# Editing a minibinder against a DUF4440 protein

The target was a DUF4440 domain-containing protein from Alteromonadales: MTQKITQELLDELISLERQLLEPNVRESKERLSVMLDDDFYEISANGLLFNKRHVLSRLPNEKVPQFYNQDFRGQMLAENIAQLTYQAAYRRNAYSNLQYSFRMSIWRKNTSSWQLLFHQGTPSPEFALKYD

The starting design was a 75-residue minibinder: SEEERKIVLRVQQGVLERNLKHIEKYIEAIKNGQTEFSKYFLLLIEMEENGYTEEFMEKRAKIFKELLEEIKKEL

Predicted structure:
Amino acid sequence: MTQKITQELLDELISLERQLLEPNVRESKERLSVMLDDDFYEISANGLLFNKRHVLSRLPNEKVPQFYNQDFRGQMLAENIAQLTYQAAYRRNAYSNLQYSFRMSIWRKNTSSWQLLFHQGTPSPEFALKYD
Amino acid sequence: SEEERKIVLRVQQGVLERNLKHIEKYIEAIKNGQTEFSKYFLLLIEMEENGYTEEFMEKRAKIFKELLEEIKKEL
Repeated sequence: MTQKITQELLDELISLERQLLEPNVRESKERLSVMLDDDFYEISANGLLFNKRHVLSRLPNEKVPQFYNQDFRGQMLAENIAQLTYQAAYRRNAYSNLQYSFRMSIWRKNTSSWQLLFHQGTPSPEFALKYD
Repeated sequence: SEEERKIVLRVQQGVLERNLKHIEKYIEAIKNGQTEFSKYFLLLIEMEENGYTEEFMEKRAKIFKELLEEIKKEL
């Protein structure tokens, strides 16, 4: 069923996952559109469902929260399908408590680039943040 | 490929089924007047200030059920 992912590909997908959290990427419909698969959708940690059209229209107008992610793991589900899991935390601003979650992403390679196909968060207990 | 598409659909199906199960247990607990929940469910409830009324959770369950029906057609 699953195959080991190369470290090179894992690092590439981690980089792409982190780019989606950057303010300059999140404000650009053009950059988001390249990184998201046309069939993309996500289920937020609070159970809301958003597709590619929703993300492209909403993210550029949202305030960017503080994001932390760590402890990435990956595996190949098929030749062009990769799965990532990781710990995440976010807060709306410095006065808010951190909200912790376990995240899973599916990336699909289309032609020559990897695009995010599916993302899901599950609430989790607090964990220690690492500075890497 | 069609095989890669079905692999993804099965992952999505599993995620939705798990989430739907939790949502339905929460709705039933609310209907039965339950006020004490496991630590995991308490974290889930506290994710949104006003997000977890019975009506909100029923709407979420309906959306997930509809999406699961579409996935079954594709598998």

The site lay mostly on the target's strands. Binder helix 1 covered a largely hydrophobic patch including target Leu77, Ile81, Ile106, Leu117 and Phe118. Helix 2 reached target Pro123, and helix 3 lay along the target stretch from Tyr41 to Leu49.

Structures and outcomes alike were computed rather than measured, with each effect judged by comparing predicted interfaces. Residues below belong to the binder unless marked as the target's.

## Edits to Met12, Glu40 and Ile48

The first variant put methionine in place of Gln12, glutamate in place of Tyr40 and isoleucine in place of Glu48. Gln12 had rested against target Tyr41 and Phe118, while the others grazed target Pro123 and Arg92, respectively. The set was predicted to be very harmful. No reliable binding pose emerged, possibly because Gln12's polar amide mattered beside the target tyrosine.

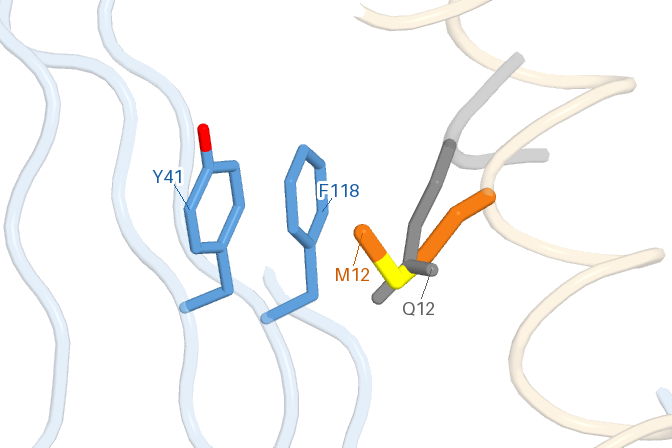
Methionine in place of Gln12 near target Tyr41 and Phe118, with the old side chain gray, the new orange and target residues blue. Only one of the repeated predictions is pictured each time, with dashes for its possible hydrogen bonds; a bond that most other predictions lack is treated as absent in the text.

## Edits to Lys11, His43 and Ile56

Next came lysine in place of Val11, histidine in place of Leu43 and isoleucine in place of Phe56. Val11 had contacted target Ile106, Phe56 had met target Leu48, and Leu43 had skimmed target Pro123 to Pro125. This variant came out far behind in the prediction. It could not be placed confidently, perhaps because burying lysine's charge among hydrophobic residues is costly.

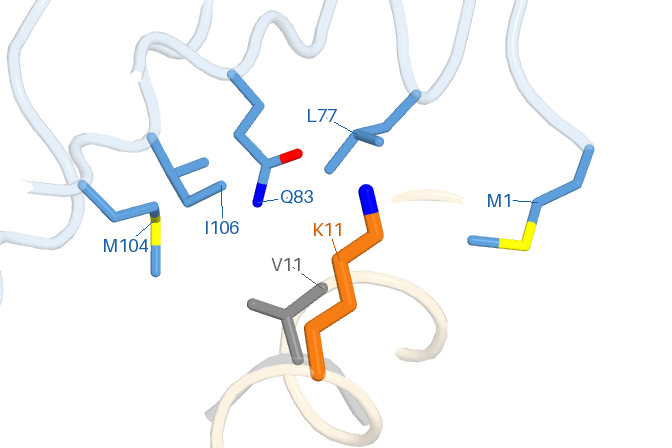
Lysine in place of Val11, overlaid on the earlier pose near target Leu77, Met104 and Ile106.

## Edits to His60, Met67 and Val71

This variant had histidine in place of Arg60, methionine in place of Leu67 and valine in place of Ile71. Arg60 had hydrogen-bonded to the backbone of target Asn46 and touched target Gly47; the others met target Tyr41, Ile71 only lightly. The edits were predicted to be harmful. His60 lay against target Leu48, Met67 kept the tyrosine contact and Val71 lost it. A new hydrogen bond from Arg18 to target Gln120 apparently did not offset the losses.

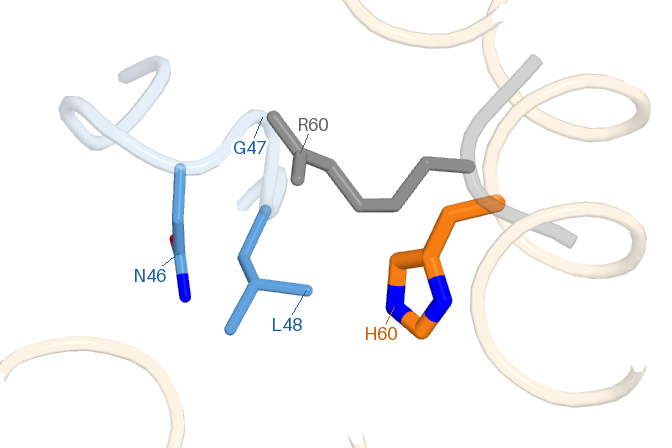
Histidine in place of Arg60 beside target Asn46, Gly47 and Leu48.

## Edits to Ile12, Tyr47 and Lys48

Isoleucine in place of Gln12 came with tyrosine in place of Met47 and lysine in place of Glu48. On the target, the originals had touched Tyr41 and Phe118, Pro123, and (faintly) Arg92, respectively. The prediction put the variant far behind, with no dependable pose. Branched isoleucine or a rigid ring may have fitted poorly where flexible chains had been.

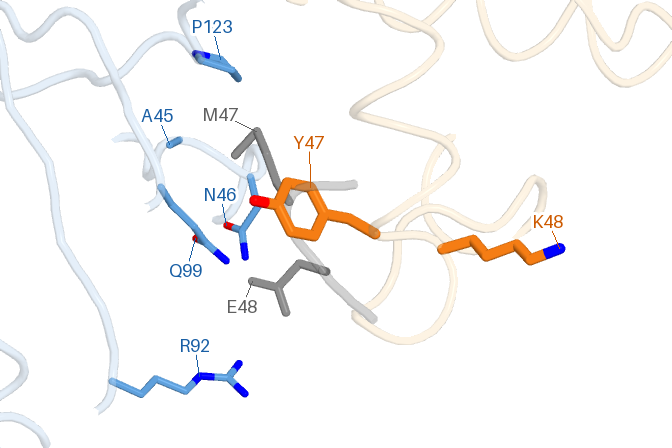
Tyrosine in place of Met47 and lysine in place of Glu48, overlaid on the earlier pose near target Arg92 and Pro123.

## Edits to Ile8, Tyr47 and Leu63

Here the edits were isoleucine in place of Val8, tyrosine in place of Met47 and leucine in place of Ile63. Val8 had nestled against target Ile81 and Leu117, and Met47 against target Pro123; Ile63 had no regular partner. The combination was predicted to be very harmful. Its placement was uncertain, and crowding by the larger side chains was one possible cause.

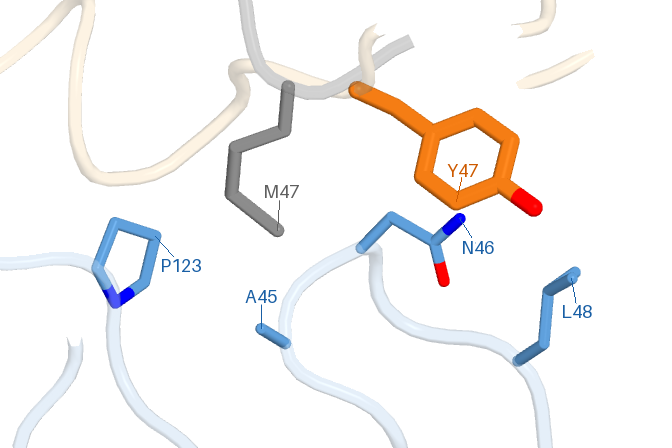
Tyrosine in place of Met47, overlaid on the earlier pose near target Asn46 and Pro123.

## Edits to Arg48, Phe52 and Lys70

Arginine in place of Glu48, phenylalanine in place of Tyr52 and lysine in place of Glu70 altered the periphery. Glu48 had brushed target Arg92 and Tyr52 target Asn46, while Glu70 made no lasting contact. The variant came out behind in the prediction. Neither new charge found a partner, but Phe52, Leu43 and Leu67 settled against target Asn46, Pro123 and Leu49, respectively. These contacts did not explain the decline.

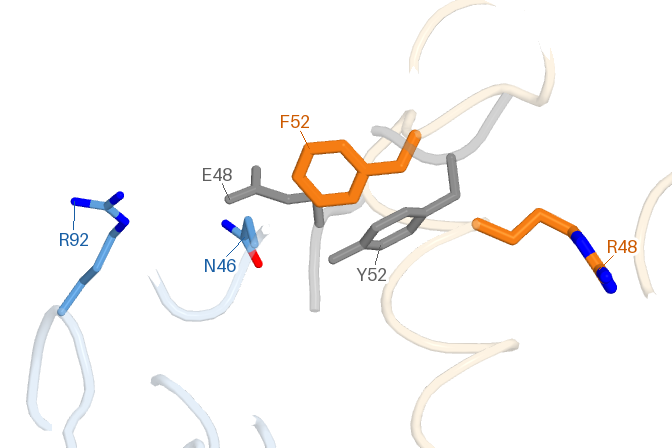
Phenylalanine in place of Tyr52 and arginine in place of Glu48, with target Asn46 and Arg92.

## Edits to Trp8, Ile12 and Leu63

This variant combined tryptophan in place of Val8, isoleucine in place of Gln12 and leucine in place of Ile63. Between them, Val8 and Gln12 had covered target Ile81, Leu117, Tyr41 and Phe118; Ile63 lacked a consistent contact. The edits were predicted to do great harm. No convincing pose remained, plausibly because tryptophan was too bulky for a space that suited valine.

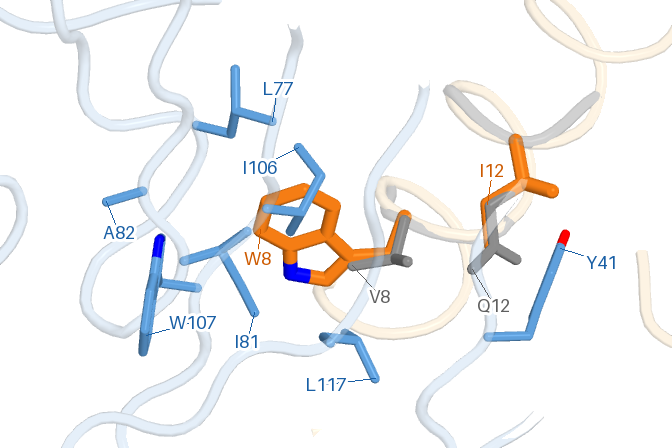
Tryptophan in place of Val8 and isoleucine in place of Gln12, overlaid on the earlier pose near target Tyr41, Ile81 and Leu117.

## Edits to Leu8, Phe11 and Val16

Helix 1 received leucine in place of Val8, phenylalanine in place of Val11 and valine in place of Leu16. Their target partners had been Ile81 and Leu117, Ile106, and Ile43, respectively. This variant fell far behind in the prediction and had no settled placement. All three positions stayed hydrophobic, which suggested that size and shape mattered too.

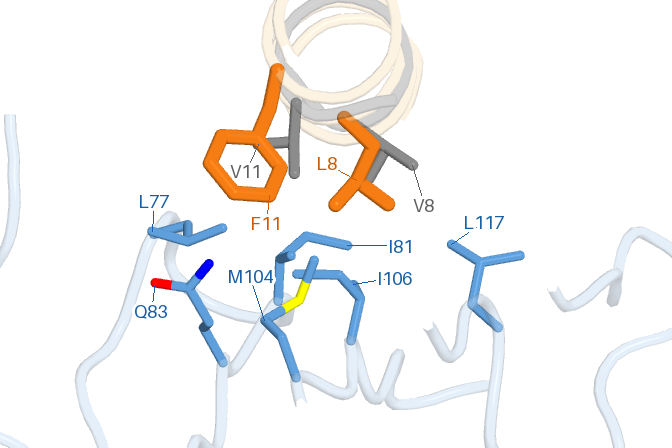
Leucine in place of Val8 and phenylalanine in place of Val11, overlaid on the earlier pose near target Ile81, Ile106 and Leu117.

## Edits to Leu12, Tyr47 and Lys48

Leucine in place of Gln12 accompanied tyrosine in place of Met47 and lysine in place of Glu48. The old residues had met target Tyr41, Phe118, Pro123 and, marginally, Arg92. The result was predicted to be very harmful, and the pose was unreliable. Leucine, usually better suited to helices than isoleucine, did not rescue this combination, so helix preference alone seemed an unlikely explanation.

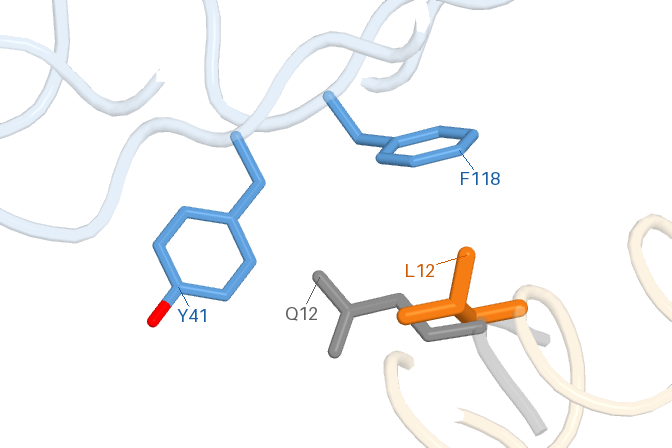
Leucine in place of Gln12 beside target Tyr41 and Phe118.

## Edits to Lys4, Val7 and Gly60

The next edits were lysine in place of Glu4, valine in place of Ile7 and glycine in place of Arg60. Glu4 and Arg60 had hydrogen-bonded to the target backbone at Asn80 and Asn46, and Ile7 had leaned on target Leu77. The prediction left this variant far behind, without a trustworthy pose. Reversing a charge, trimming a hydrophobic contact and loosening a helix with glycine could each have contributed.

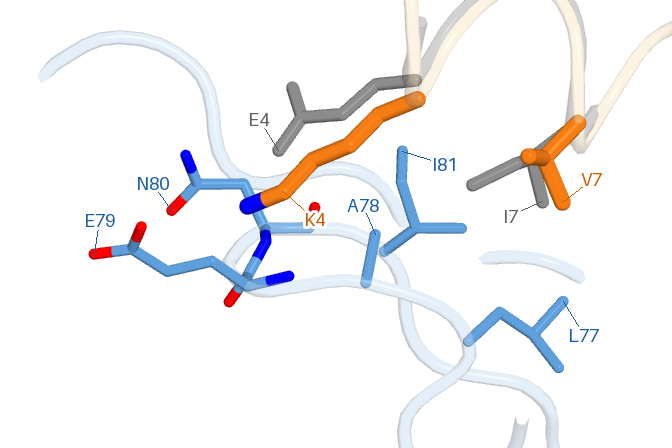
Lysine in place of Glu4 and valine in place of Ile7, overlaid on the earlier pose near target Leu77 to Ile81.

## Edits to Lys46, Tyr64 and Lys67

Still built on the starting design, this variant had lysine in place of Glu46, tyrosine in place of Phe64 and lysine in place of Leu67. Glu46 had lacked a stable partner, while Phe64 touched target Ile43 and Leu67 target Tyr41. The set was predicted to be helpful, and all three edits were carried forward in the best design so far.

Lys46 stretched along target Ile43, Ala45 to Gly47 and Pro123, hydrogen-bonding to target Thr122 and the backbone of target Gly121. Tyr64 bonded to the backbone of target Gly47, and Lys67 lay across target Tyr41 and Leu49. Gln12 and Asn19 gained hydrogen bonds to target Tyr41 and Gln120, respectively, while Arg60 lost its original one. The added polar pairing probably helped, though no single edit could be credited.

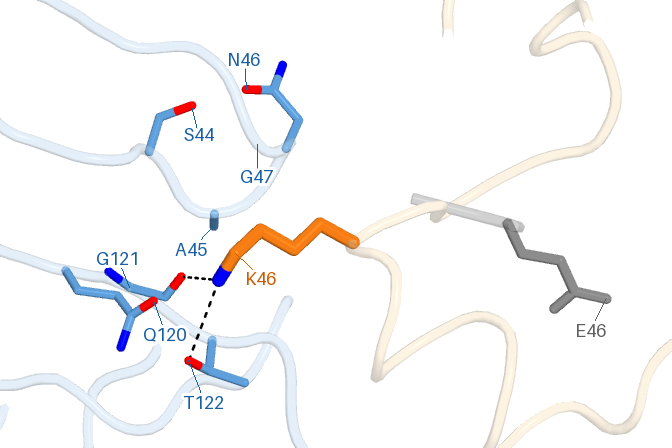
Lysine in place of Glu46 near target Asn46, Gly121 and Thr122, with the old binder overlaid on the new pose.

## Edits to Ser8, Ser60 and Tyr71

That design then received serine in place of Val8, serine in place of Arg60 and tyrosine in place of Ile71. Val8 had contacted target Ile81 and Leu117, Arg60 had bonded to the backbone of target Gly47, and Ile71 had grazed target Tyr41. The variant came out far behind in the prediction. Its pose was unresolved; small, polar serine presumably replaced neither valine's packing nor arginine's reach.

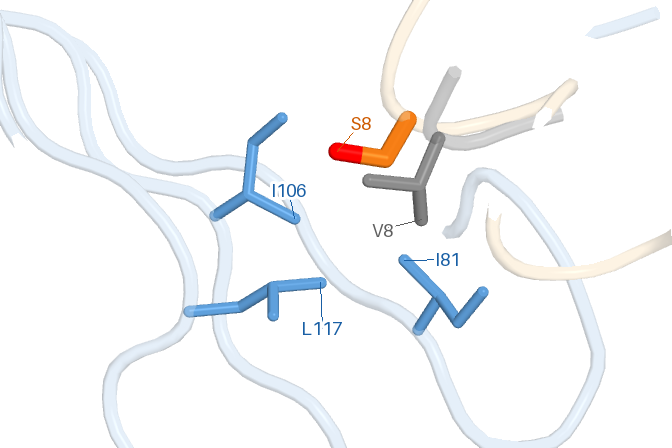
Serine in place of Val8 among target Ile81, Ile106 and Leu117.

## Edits to Ala8, Arg43 and Ser60

Alanine in place of Val8 was joined by arginine in place of Leu43 and serine in place of Arg60. Their target partners had been Ile81 and Leu117, Pro123 to Pro125, and Gly47, respectively. These edits were predicted to be very harmful. Ala8 kept only target Ile81, Arg43 only target Pro123, and Ser60 nothing steady. Thinner packing likely hurt, along with hydrogen bonds lost at Asn19 and Lys46 and repulsion between Glu4 and target Glu79.

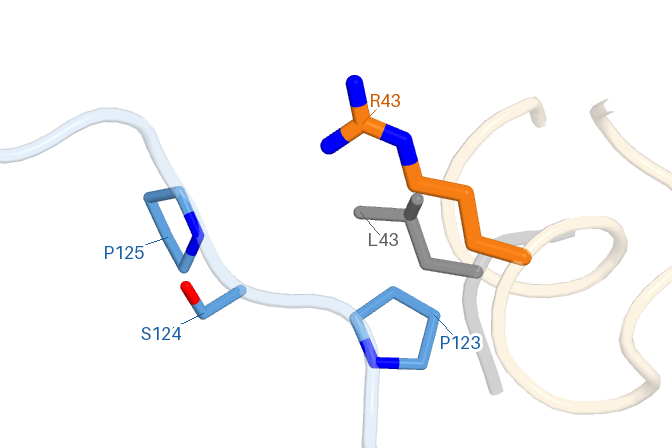
Arginine in place of Leu43 beside target Pro123, Ser124 and Pro125.

## Edits to Gln19, Lys48 and Gln60

This variant put glutamine in place of Asn19, lysine in place of Glu48 and glutamine in place of Arg60. Asn19 had hydrogen-bonded to target Gln120 and Arg60 to the backbone of target Gly47, while Glu48 skimmed target Gln99. It came out far ahead in the prediction and became the best design so far, with all three edits kept.

Gln19 rested on target Ile43 and Gln60 on target Leu48; Lys48 had no regular partner. Leu42 now covered target Pro123 to Pro125, partly taking over from Leu43. The rearranged packing may have outweighed the lost hydrogen bonds. However, His60 had also reached target Leu48 in a variant that fell behind, so that contact was no guarantee.

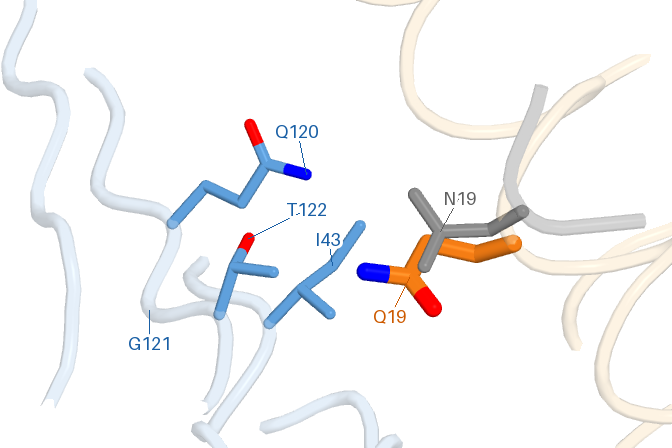
Glutamine in place of Asn19 near target Ile43 and Gln120.

## Edits to Leu12, Val63 and Leu64

The updated design took leucine in place of Gln12, valine in place of Ile63 and leucine in place of Tyr64. Gln12 had hydrogen-bonded to target Tyr41 and Tyr64 to the backbone of target Gly47, and Ile63 had touched target Leu49. The changes were predicted to be very harmful, leaving no credible pose. Leucine's side chain cannot form either hydrogen bond, which offered a likely reason.

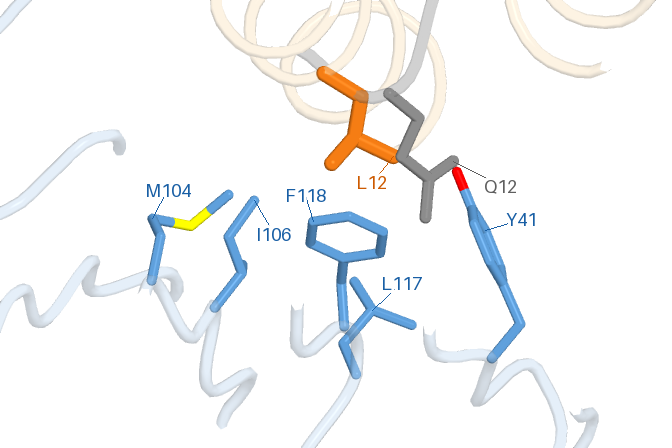
Leucine in place of Gln12 near target Tyr41, Ile106 and Phe118.

## Edits to Asn4, Ile8 and Arg64

Asparagine in place of Glu4 came with isoleucine in place of Val8 and arginine in place of Tyr64. Glu4 had engaged target Ala78, Asn80 and Ile81; Val8, target Ile81, Ile106 and Leu117; and Tyr64, target Ile43, Gly47 and Leu49. The prediction placed the variant far behind. Asn4 retained only target Ile81, Ile8 lost target Ile106, and Arg64 hardly reached target Ile43. The binder shifted and shed contacts at Ile7 and Leu42, perhaps because hydrogen bonds anchoring two helices were gone.

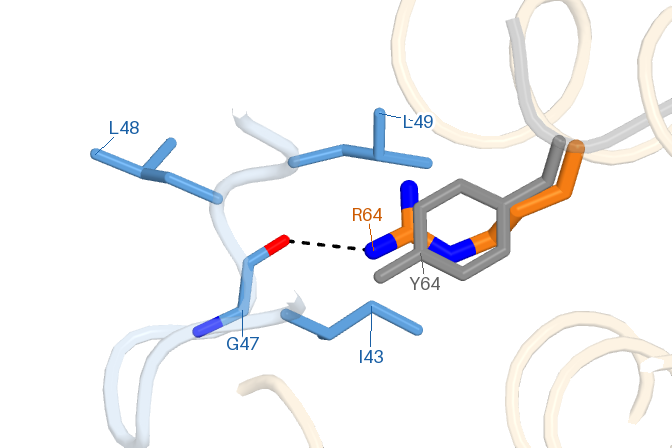
Arginine in place of Tyr64 near target Ile43, Gly47 and Leu49.

## Edits to Trp19, Leu52 and Phe67

Here the edits were tryptophan in place of Gln19, leucine in place of Tyr52 and phenylalanine in place of Lys67. Their target partners had been Ile43, Asn46 and Leu48, and Tyr41, respectively. Together they were predicted to be very harmful. Yet Trp19 spread over target Ile43, Ala45 to Gly47 and Pro123 and hydrogen-bonded to target Gln120, while Phe67 added target Leu49. The cost may have lain at target Asn46, where Leu43, Lys46 and position 52 lost their packing.

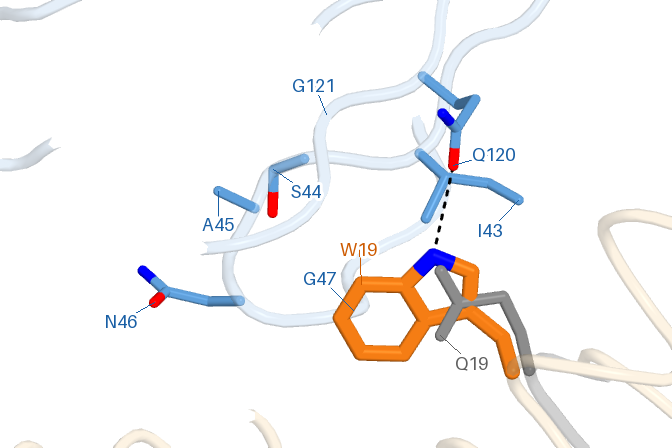
Tryptophan in place of Gln19 near target Ile43, Asn46 and Gln120.

## Edits to Ala11, Phe52 and Arg60

This variant had alanine in place of Val11, phenylalanine in place of Tyr52 and arginine in place of Gln60. Val11 had sat against target Ile106, Tyr52 against target Asn46 and Leu48, and Gln60 against that same leucine. It came out far behind in the prediction. Ala11 made only glancing contacts, Phe52 kept just target Asn46, and Arg60 bonded to the backbone of target Ala45. The pose moved and Glu4 lost its bond to the backbone of target Asn80, suggesting that helix 1 had been unseated.

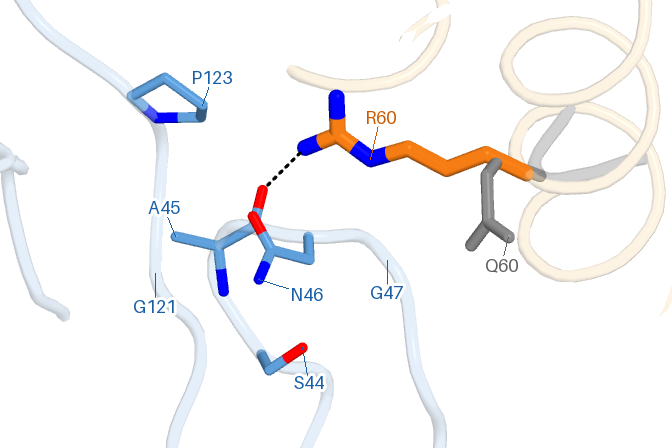
Arginine in place of Gln60 near target Ala45 and Gly47, with the old binder overlaid on the new pose.

## What this target wants from a binder

The best design overall carried Gln19, Lys46, Lys48, Gln60, Tyr64 and Lys67: SEEERKIVLRVQQGVLERQLKHIEKYIEAIKNGQTEFSKYFLLLIKMKENGYTEEFMEKQAKIYKEKLEEIKKEL

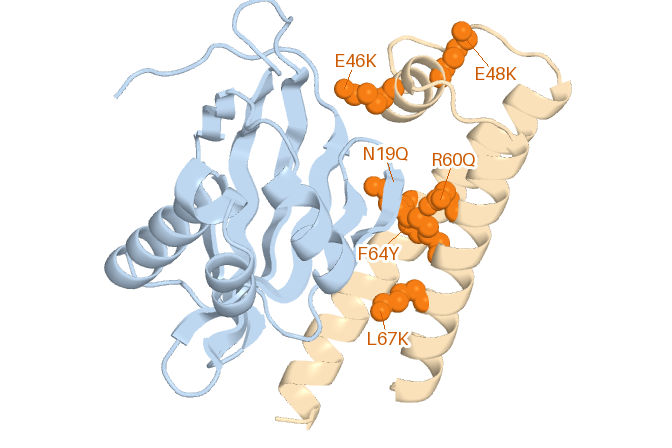
The final complex, with the target pale blue, the binder pale orange and side chains that differ from the start as orange spheres.

This design came out far ahead of the start in the prediction, with a confidently modelled interface. Because edits always came in groups, the preferences at single positions remained inferences.

On helix 1, the predictions favored compact hydrophobic residues, Ile7, Val8 and Val11, against target Leu77, Ile81, Ile106 and Leu117, with Val15 on target Phe118. Around these they favored polar side chains that could also pack: Glu4 bonding to target Asn80, Gln12 bonding to target Tyr41, and Gln19 lying on target Ile43.

On helix 2, they favored Leu42 and Leu43 over target Pro123, with Lys46 and Asn50 hydrogen-bonding in the final model to target Gln99 and Asn46, respectively. Beyond it, Tyr52, Phe56 and Gln60 gathered around target Leu48, Ile63 covered target Leu49, and Lys67's long chain met target Tyr41. Tyr64 supplied both a ring for packing and a hydroxyl for the backbone of target Gly47.

The predictions disfavored every variant that replaced Val8 or Val11, made Gln12 hydrophobic, put tyrosine at position 47, or gave up Glu4, Tyr52 or Tyr64. They favored closely fitted side chains bordered by hydrogen bonds, and extra bulk or extra contacts alone did not put a design ahead.